# Interface edits in a minibinder against a Clostridium DUF2577 family protein

The target is a DUF2577 family protein from Clostridium.

Target sequence: MSFGVGIAKLLNERNNIPQQFSVLGTVISLKPLKVSIYDGAYILDEATDYVCQSLRTIKGTIKISPFSDSSGDSHNVDNTFEITRDLKVGDTVLCIPTENSRYIIVDKVV

Starting minibinder sequence: SNSSSSSSSESDEEEMKDLLLEVKKELKPYVKKLAEKMTDDEIQAKKDQIMRELKEHLPKNNFIIEMIKRMFDNLYEDYKEKKRAQ

The predicted pose of the binder on its target:
Amino acid sequence: MSFGVGIAKLLNERNNIPQQFSVLGTVISLKPLKVSIYDGAYILDEATDYVCQSLRTIKGTIKISPFSDSSGDSHNVDNTFEITRDLKVGDTVLCIPTENSRYIIVDKVV
Amino acid sequence: SNSSSSSSSESDEEEMKDLLLEVKKELKPYVKKLAEKMTDDEIQAKKDQIMRELKEHLPKNNFIIEMIKRMFDNLYEDYKEKKRAQ
């Protein structure tokens, strides 16, 4: 019996392989980001899986076209901003399955 | 499916965990043996053979087959990391 056939037999003996569903994961590394699901049986990482942008540092600019106030003075806004999430090892994150058994790591769950 | 759904959710997560751990228990020593004897290209060919065999015997379970494929890759990378750390 080849190895792959042996694994298939092992899986078939269970008779009911569960469907995909969302799970909670535990952050086990930050650089690179790694998340353990199923108590370490399956490891997610930022190289293979998806990380929602809200979980990252979001950087941008804000521009407001020149406008005049009630006194006739001209103003504009042209600034940068950052939004960060304080993620730590041991944090719990929501993980949603997608195609090719990859997961979307959505956000920290408190 | 209100009653079935609730019960299945908790049981399904534990069942998936047990299944993946059991597969990993078989896969880890196998990948180690391959990594000790074979080149990257030869290991890829063995992985491809395993994936074909799984698809033949589990045609409706592509989800779990892809998870096993990734477990294989992760175990191989873990072996390579341990080798570099020595």

All structures and binding outcomes here are computed predictions, and none comes from an assay.

## The target's N-terminal helix and the surface around Tyr42

The first design makes three binder edits: Glu22→Ala and Tyr30→Trp in helix 1, and Arg70→Leu in helix 3. Glu22 touches target Leu10 and forms a salt bridge with target Arg14, while Tyr30 rests on target Phe3. Arg70 lies against target Tyr42, Leu44 and Thr48, hydrogen-bonds to the target's Ile43 backbone and pairs with its Asp49.

The binder bearing these edits is predicted to stick worse than the starting design, which remains the incumbent, or best so far. Ala22 and Trp30 keep their nonpolar contacts, but Leu70 only grazes the target and the salt bridges from both edited sites disappear. Leucine's inability to replace Arg70's polar bonds is a plausible cause.

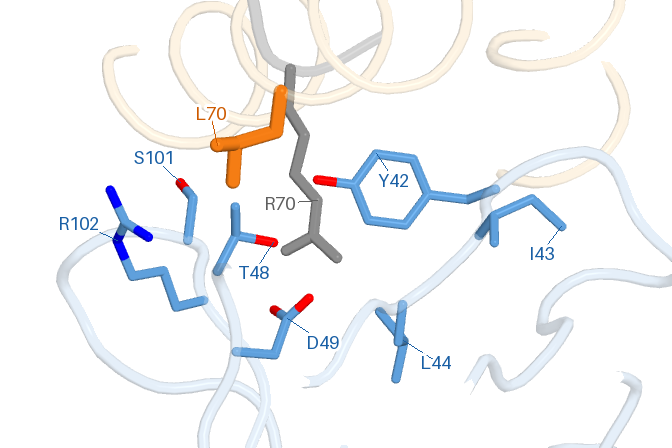
Binder Arg70→Leu beside target Tyr42, Ile43, Thr48 and Asp49, with the old side chain gray, the new one orange and target residues blue. Dashes in these pictures mark polar contacts in a single prediction; the text follows the consensus of the predictions, so the two can differ.

The next design combines Leu19→Trp, Glu22→Val and Val23→Trp in binder helix 1. Leu19 sits against target Leu11, Arg14 and Ile17, Glu22 pairs with target Arg14, and Val23 skims the same target helix. For this variant, predicted binding deteriorates sharply. Both tryptophans reach target Leu11, while Val22 loses the salt bridge. The large rings may fit poorly between the helices.

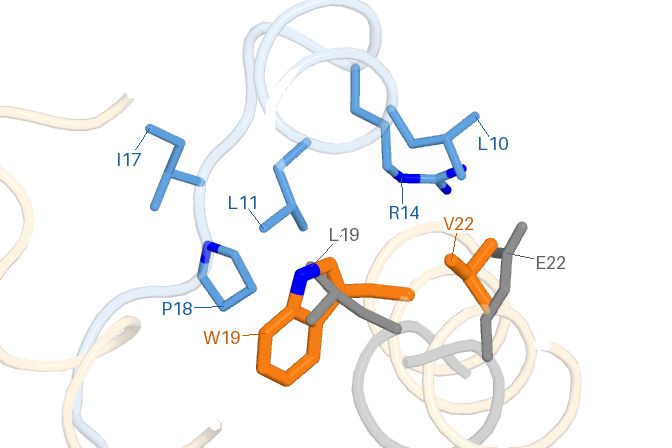
Binder Leu19→Trp and Glu22→Val with target Leu10, Leu11, Arg14, Ile17 and Pro18.

Leu58→Ala alone shortens a residue in the loop between binder helices 2 and 3, where leucine contacts target Ala8 and Leu11. On this prediction, the edit would make binding stronger, and the design becomes the incumbent. Alanine keeps both partners, while binder Glu15 and Met16 move from target Pro18 to Ile17. A smaller side chain may let the binder settle more comfortably along the target.

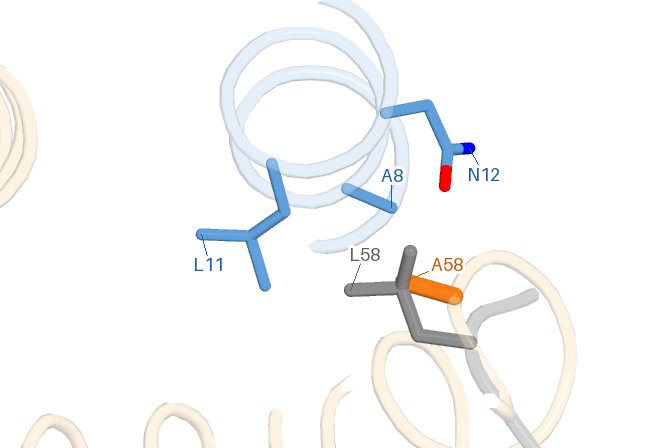
Binder Leu58→Ala with target Ala8, Leu11 and Asn12.

With Ala58 in place, the binder receives Glu22→Lys, Glu26→Asp and, in helix 2, His57→Tyr. Glu22 pairs with target Arg14, Glu26 touches target Phe3 and Ile7, and His57 meets target Val5 and bonds through its backbone to target Asn12. Versus the incumbent, this design is predicted to bind about equally well, and it is not adopted. Tyr57 reproduces histidine's contacts, Asp26 keeps only target Phe3, and Lys22 brings a like charge near target Arg14. That salt bridge therefore appears dispensable.

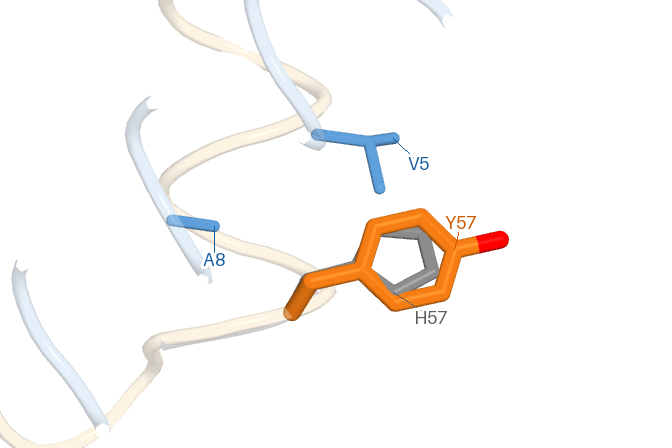
Binder His57→Tyr with target Val5 and Ala8.

Leu21→Val, Glu26→Asp and Met67→Ala all shorten binder side chains. Leu21 touches target Ala41, Glu26 touches target Phe3 and Ile7, and Met67, in helix 3, spans target Tyr38, Tyr42 and Ser101. The binder bearing these edits is expected to stick far worse than the incumbent. Val21 hardly reaches its partner, Asp26 loses target Ile7, and Ala67 retains only target Tyr42. Since Asp26 is tolerated in the preceding design, lost packing at 67 or 21 is the likelier cause.

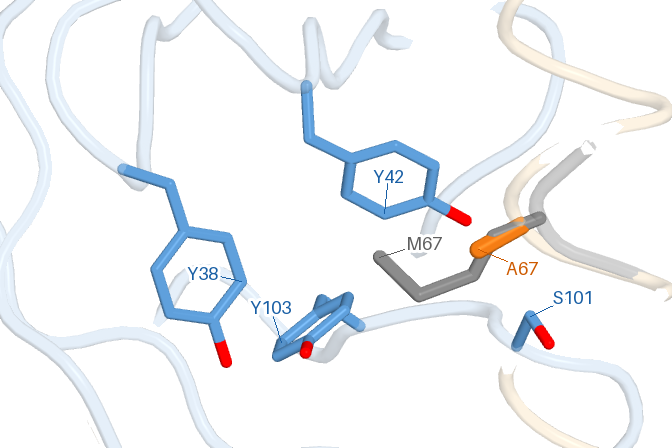
Binder Met67→Ala with target Tyr38, Tyr42, Ser101 and Tyr103.

Another design carries Leu19→Ile, Glu66→Lys and Met67→Gln. Binder Leu19 contacts target Leu10, Leu11, Arg14 and Ile17, Glu66 brushes target Asn100 and Ser101, and Met67 lies against target Tyr38, Tyr42 and Ser101. For this variant, modelled binding deteriorates greatly. Lys66 gains a hydrogen bond to the target's Glu99 backbone and Gln67 gains one to target Tyr42, but Ile19 loses both target leucines and Gln67 packs less widely. The new polar bonds apparently cannot offset the lost nonpolar contact.

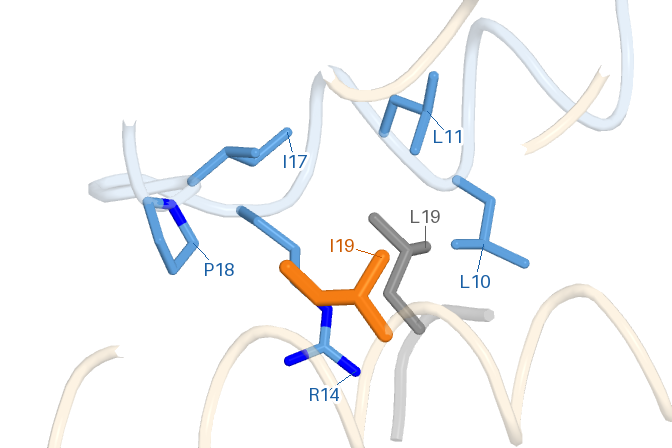
Binder Leu19→Ile with target Leu10, Leu11, Arg14 and Ile17.

## The target loops at Gln19, Asp39 and Ser101

Lys24→Leu, Leu54→Lys and Phe63→Ile place one edit in each binder helix. Lys24 hydrogen-bonds to the backbone of target Gly40, Leu54 covers target Ile7 and Ala8, and Phe63 nestles among target Gln19, Gln20, Pro97, Ser101 and Tyr103. On this prediction, the edits would make binding much weaker. The binder shifts, Leu24 loses the hydrogen bond, Lys54 keeps only target Ala8, and Ile63 retains only target Gln20 and Ser101. A charge on a nonpolar helix face and an underfilled site at 63 may both contribute.

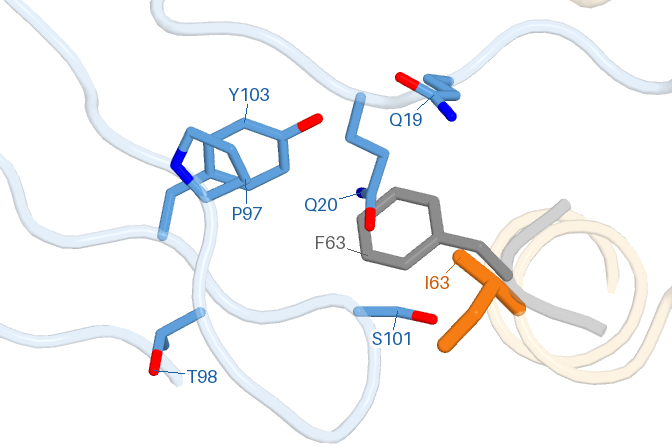
Binder Phe63→Ile with target Gln19, Gln20, Pro97, Ser101 and Tyr103.

Lys17→Asn changes a residue in binder helix 1 that leans on target Tyr38 and forms a salt bridge with target Asp39. Versus the incumbent, the design binds about equally well in the model, and Lys17 stays. Asparagine still touches target Tyr38 and hydrogen-bonds to target Asp39, suggesting that a neutral polar partner suffices here.

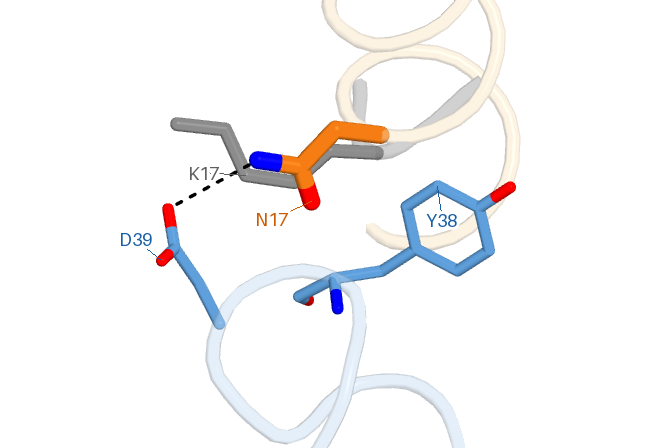
Binder Lys17→Asn with target Tyr38 and Asp39.

The next binder edits are Glu26→Gln, Asn61→Met and Phe63→Arg. Glu26 touches target Phe3 and Ile7, loop residue Asn61 touches target Leu11 and hydrogen-bonds to target Gln19, and Phe63 fills the site around target Gln19 and Pro97. The binder bearing these edits is predicted to stick better than the incumbent, and all three are carried forward.

Arg63 preserves most of the ring's packing and adds hydrogen bonds to the backbones of target Gln19, Thr98 and Arg102. The binder backbone at 60, 62 and 63 also bonds to target Gln19. Met61 lies against target Leu11 and Asn15, Gln26 keeps the old contacts, and binder Glu22 loses its salt bridge. Arginine probably suits this site because its long stem packs while its tip reaches backbone carbonyls, although no edit is isolated.

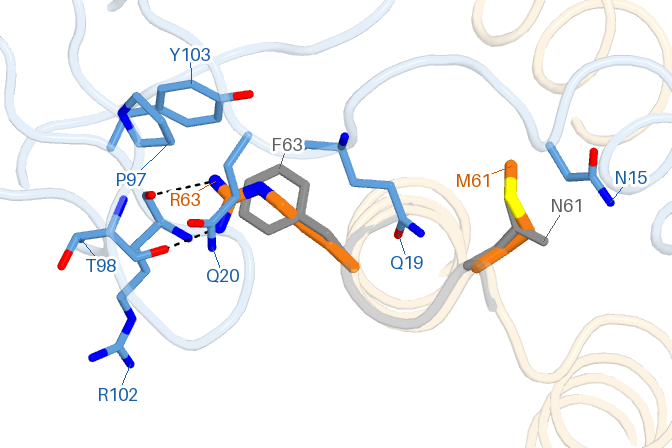
Binder Phe63→Arg and Asn61→Met with target Asn15, Gln19, Pro97, Thr98 and Arg102.

The new incumbent receives Lys60→Gln, Glu66→Leu and Met67→Leu. Lys60 bonds through its backbone to target Gln19, Glu66 grazes target Ser101, and Met67 contacts target Tyr42 and Ser101. For this variant, predicted binding deteriorates. Yet those contacts persist, and Gln60 adds a hydrogen bond to target Asn12, so the contacts do not explain the decline.

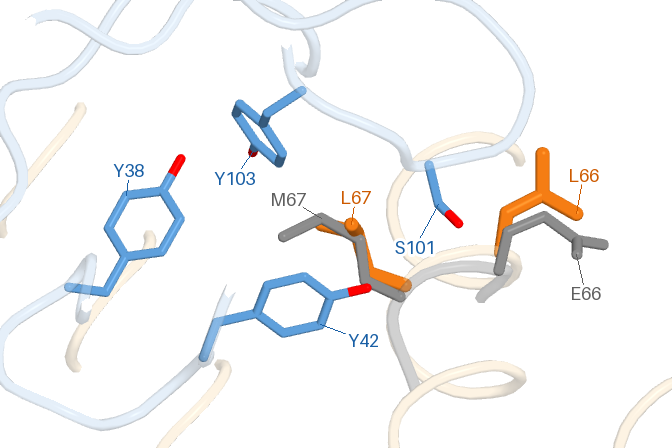
Binder Met67→Leu and Glu66→Leu with target Tyr38, Tyr42, Ser101 and Tyr103.

Glu13→Gln, Leu21→Phe and Arg63→Leu come together. In binder helix 1, Glu13 lies on target Phe21, Val23 and Tyr38, and Leu21 on target Ala41. Arg63 bonds to the target backbone at Gln19, Thr98 and Arg102. On this prediction, the edits would make binding far weaker. Gln13 loses target Tyr38, the new phenylalanine spreads across target Asp39 to Ala41, and Leu63 cannot make arginine's side-chain hydrogen bonds. Their loss probably accounts for part of the drop.

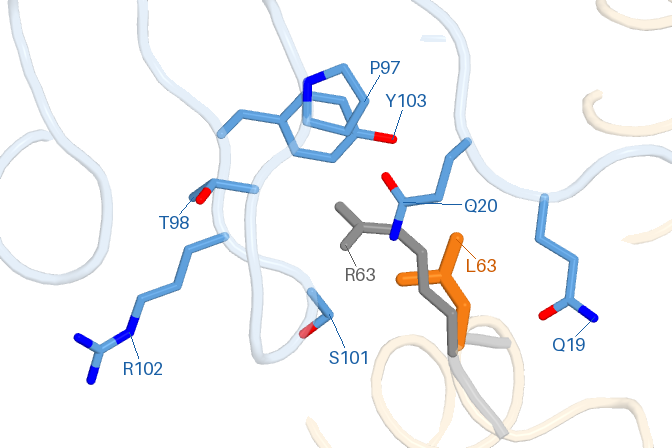
Binder Arg63→Leu with target Gln19, Thr98, Ser101 and Arg102.

Lys24→Trp alone replaces a binder side chain that hydrogen-bonds to the backbone of target Gly40 and touches target Ala41. Versus the incumbent, this design is computed to bind worse. Tryptophan keeps the packing but loses the hydrogen bond, and binder Asn62 and Arg63 also lose bonds to target Gln19. A slender, flexible donor seems to suit this loop better than a bulky ring.

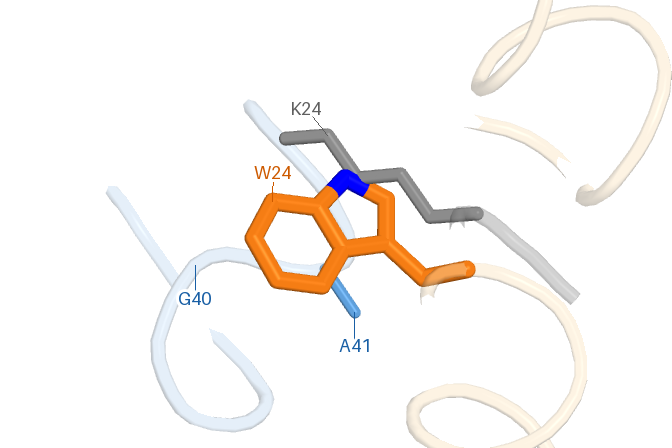
Binder Lys24→Trp with target Gly40 and Ala41.

## The target surface from Tyr38 to Asp49 and its neighboring loops

This design combines Lys17→Phe, Met61→Phe and Arg70→Ala. Binder Lys17 pairs with target Asp39, Met61 touches target Leu11 and Asn15, and Arg70 bonds to target Asp49 and the Ile43 backbone. The binder bearing these edits is predicted to stick far worse than the incumbent. Phe61 broadens its contacts, but Phe17 offers only packing and Ala70 touches only target Tyr42. Depriving both target aspartates of polar partners is a likely cost.

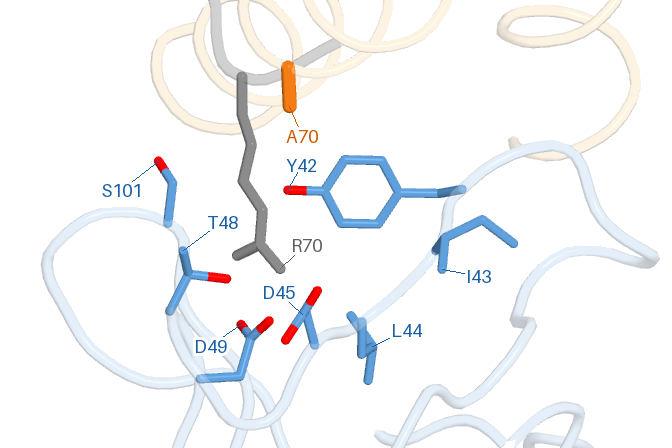
Binder Arg70→Ala with target Tyr42, Ile43, Thr48 and Asp49.

Lys17→Arg keeps the positive charge at the binder position facing target Tyr38 and Asp39. For this variant, predicted binding persists essentially unchanged, and the incumbent stands. Arginine reproduces lysine's packing and salt bridge. Together with the asparagine result, this suggests that several hydrogen-bond donors serve similarly here.

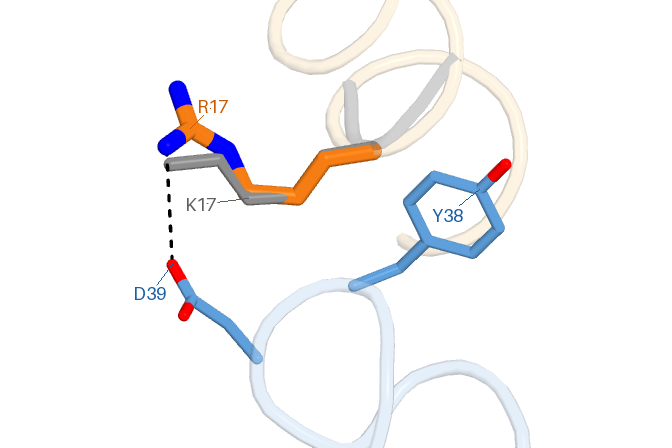
Binder Lys17→Arg with target Tyr38 and Asp39.

Leu19→Val, Arg63→Ile and Arg70→Gln follow. Binder Leu19 rests on target Leu10, Leu11 and Arg14, Arg63 bonds to the target backbone around Gln19 and Thr98, and Arg70 pairs with target Asp49. On this prediction, the edits would make binding much weaker. Val19 loses both target leucines, Ile63 lacks arginine's side-chain bonds, and Gln70 hydrogen-bonds to target Thr48 without a salt bridge. Each shorter side chain appears to fall short of former partners, though their effects cannot be separated.

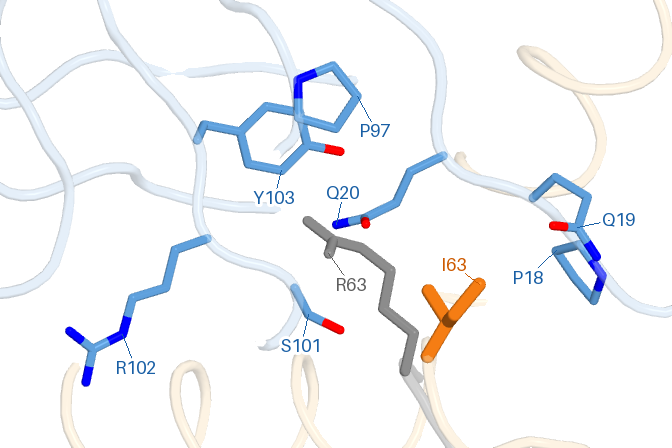
Binder Arg63→Ile with target Gln19, Gln20, Pro97 and Ser101.

## The target's N-terminal segment and the sites facing binder helix 3

The next design makes Leu20→Arg, Glu53→Arg and Glu66→Tyr. Binder Leu20 touches target Tyr38, and Glu66 lies at the edge of target Ser101. Glu53, in helix 2, hydrogen-bonds to target Ser2 and the Gly4 backbone. Versus the incumbent, this design is predicted to bind far worse. The binder cannot be placed reliably, so its new contacts are unknown. Arginine may be a poor substitute at 53 because the start of a helix, as at target Gly4, generally favors negatively charged acceptors.

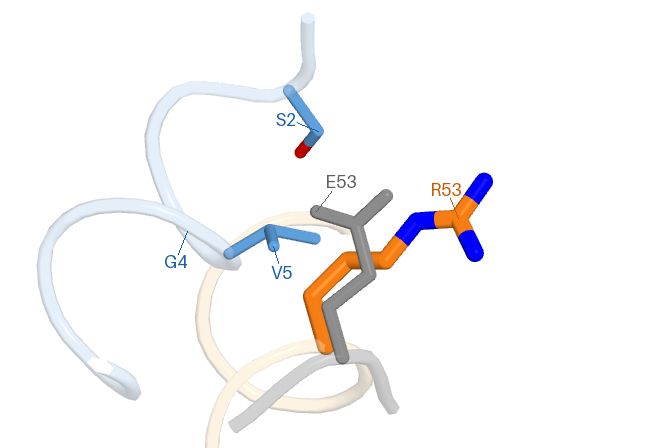
Binder Glu53→Arg with target Ser2, Gly4 and Val5.

Glu15→Gln and Gln26→Lys are paired with Arg63→Leu. Binder Glu15 touches target Ile17 and bonds through its backbone to target Arg14, Gln26 meets target Phe3 and Ile7, and Arg63 links the backbones of target Gln19, Thr98 and Arg102. The binder bearing these edits is expected to stick worse than the incumbent. Gln15 loses its backbone bond, Lys26 adds target Leu10, and binder Glu22 regains its salt bridge. Leu63 again lacks arginine's side-chain bonds, which supports their importance.

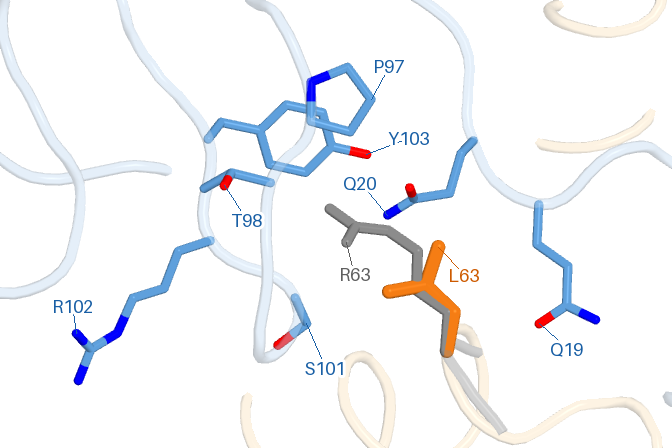
Binder Arg63→Leu with target Gln19, Gln20, Thr98 and Arg102.

Asp12→Phe, Ile64→Ala and Arg70→Lys alter binder helices 1 and 3. Asp12 touches target Pro18 and Phe21, Ile64 touches target Leu11 and Gln19, and Arg70 bonds to target Ile43 and Asp49. For this variant, modelled binding deteriorates steeply. The binder repositions, leaving Lys70 without a stable contact while binder Lys60 takes over target Ile43 and Asp49. Positive charge alone at 70 may be insufficient, although either other edit could drive the move.

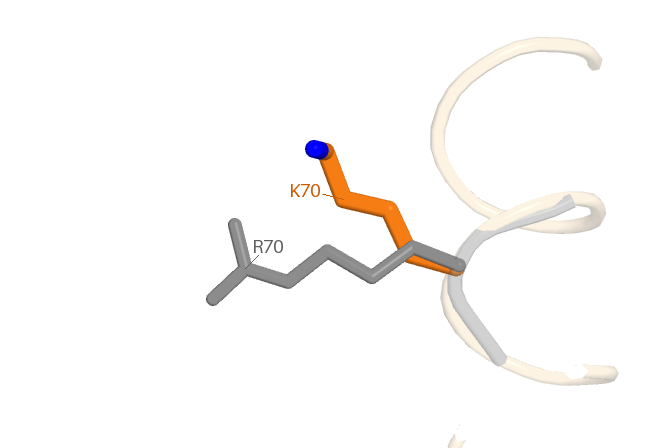
Binder Arg70→Lys, with the old binder overlaid on the new pose and no target residue near enough to draw.

Leu21→Val, Leu54→Tyr and Ala58→Gln change three nonpolar binder residues. Leu21 touches target Ala41, Leu54 covers target Ile7 and Ala8, and Ala58 meets target Ala8 and Leu11. On this prediction, the edits would make binding far weaker. Val21 makes only glancing contact, Tyr54 extends to target Gly4, and Gln58 trades its packing for a hydrogen bond to target Asn12. Larger, more polar residues may disturb the close fit around target Ala8.

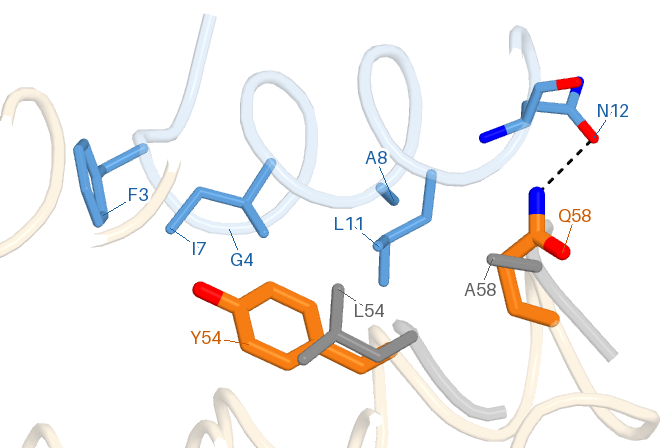
Binder Leu54→Tyr and Ala58→Gln with target Gly4, Ile7, Ala8, Leu11 and Asn12.

## The whole interface

The best design overall carries Leu58→Ala, Glu26→Gln, Asn61→Met and Phe63→Arg. It is predicted to bind far better than the starting design, and its interface is modelled with confidence.

Final sequence: SNSSSSSSSESDEEEMKDLLLEVKKQLKPYVKKLAEKMTDDEIQAKKDQIMRELKEHAPKMNRIIEMIKRMFDNLYEDYKEKKRAQ

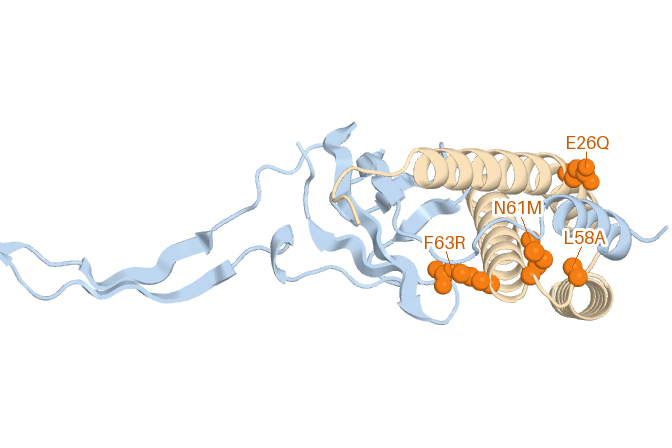
The whole final complex, with the target pale blue, the binder pale orange and side chains that differ from the start as orange spheres.

Along the target's N-terminal helix, the predictions favor closely fitted nonpolar binder residues: leucine at 19 and 54, methionine at 61 and a small alanine at 58. Only Ala58 shows a predicted benefit as a single edit. Binder Glu53 supplies an acceptor at the start of that helix, while Leu21 and Met67 cover target Ala41 and Tyr42, respectively.

At the polar sites, the predictions favor long hydrogen-bond donors. Binder Arg63 reaches the backbones of target Gln19, Thr98 and Arg102, Arg70 engages target Asp49 and the Ile43 backbone, and Lys24 bonds to the backbone of target Gly40. The evidence for both arginines comes from combined edits. Binder position 17 accepts lysine, arginine or asparagine opposite target Asp39, and positions 22, 26 and 57 also appear tolerant.

The predictions disfavor tryptophan at binder position 24. They also disfavor designs that put aliphatic residues at 63, replace Arg70 or Met67, add bulky rings at 19 and 23, use β-branched residues at 19 or 21, reverse the charge at 53, or bring larger polar side chains to 54 and 58. Throughout, designs that gain a hydrogen bond while giving up nonpolar packing tend to have weaker predicted binding.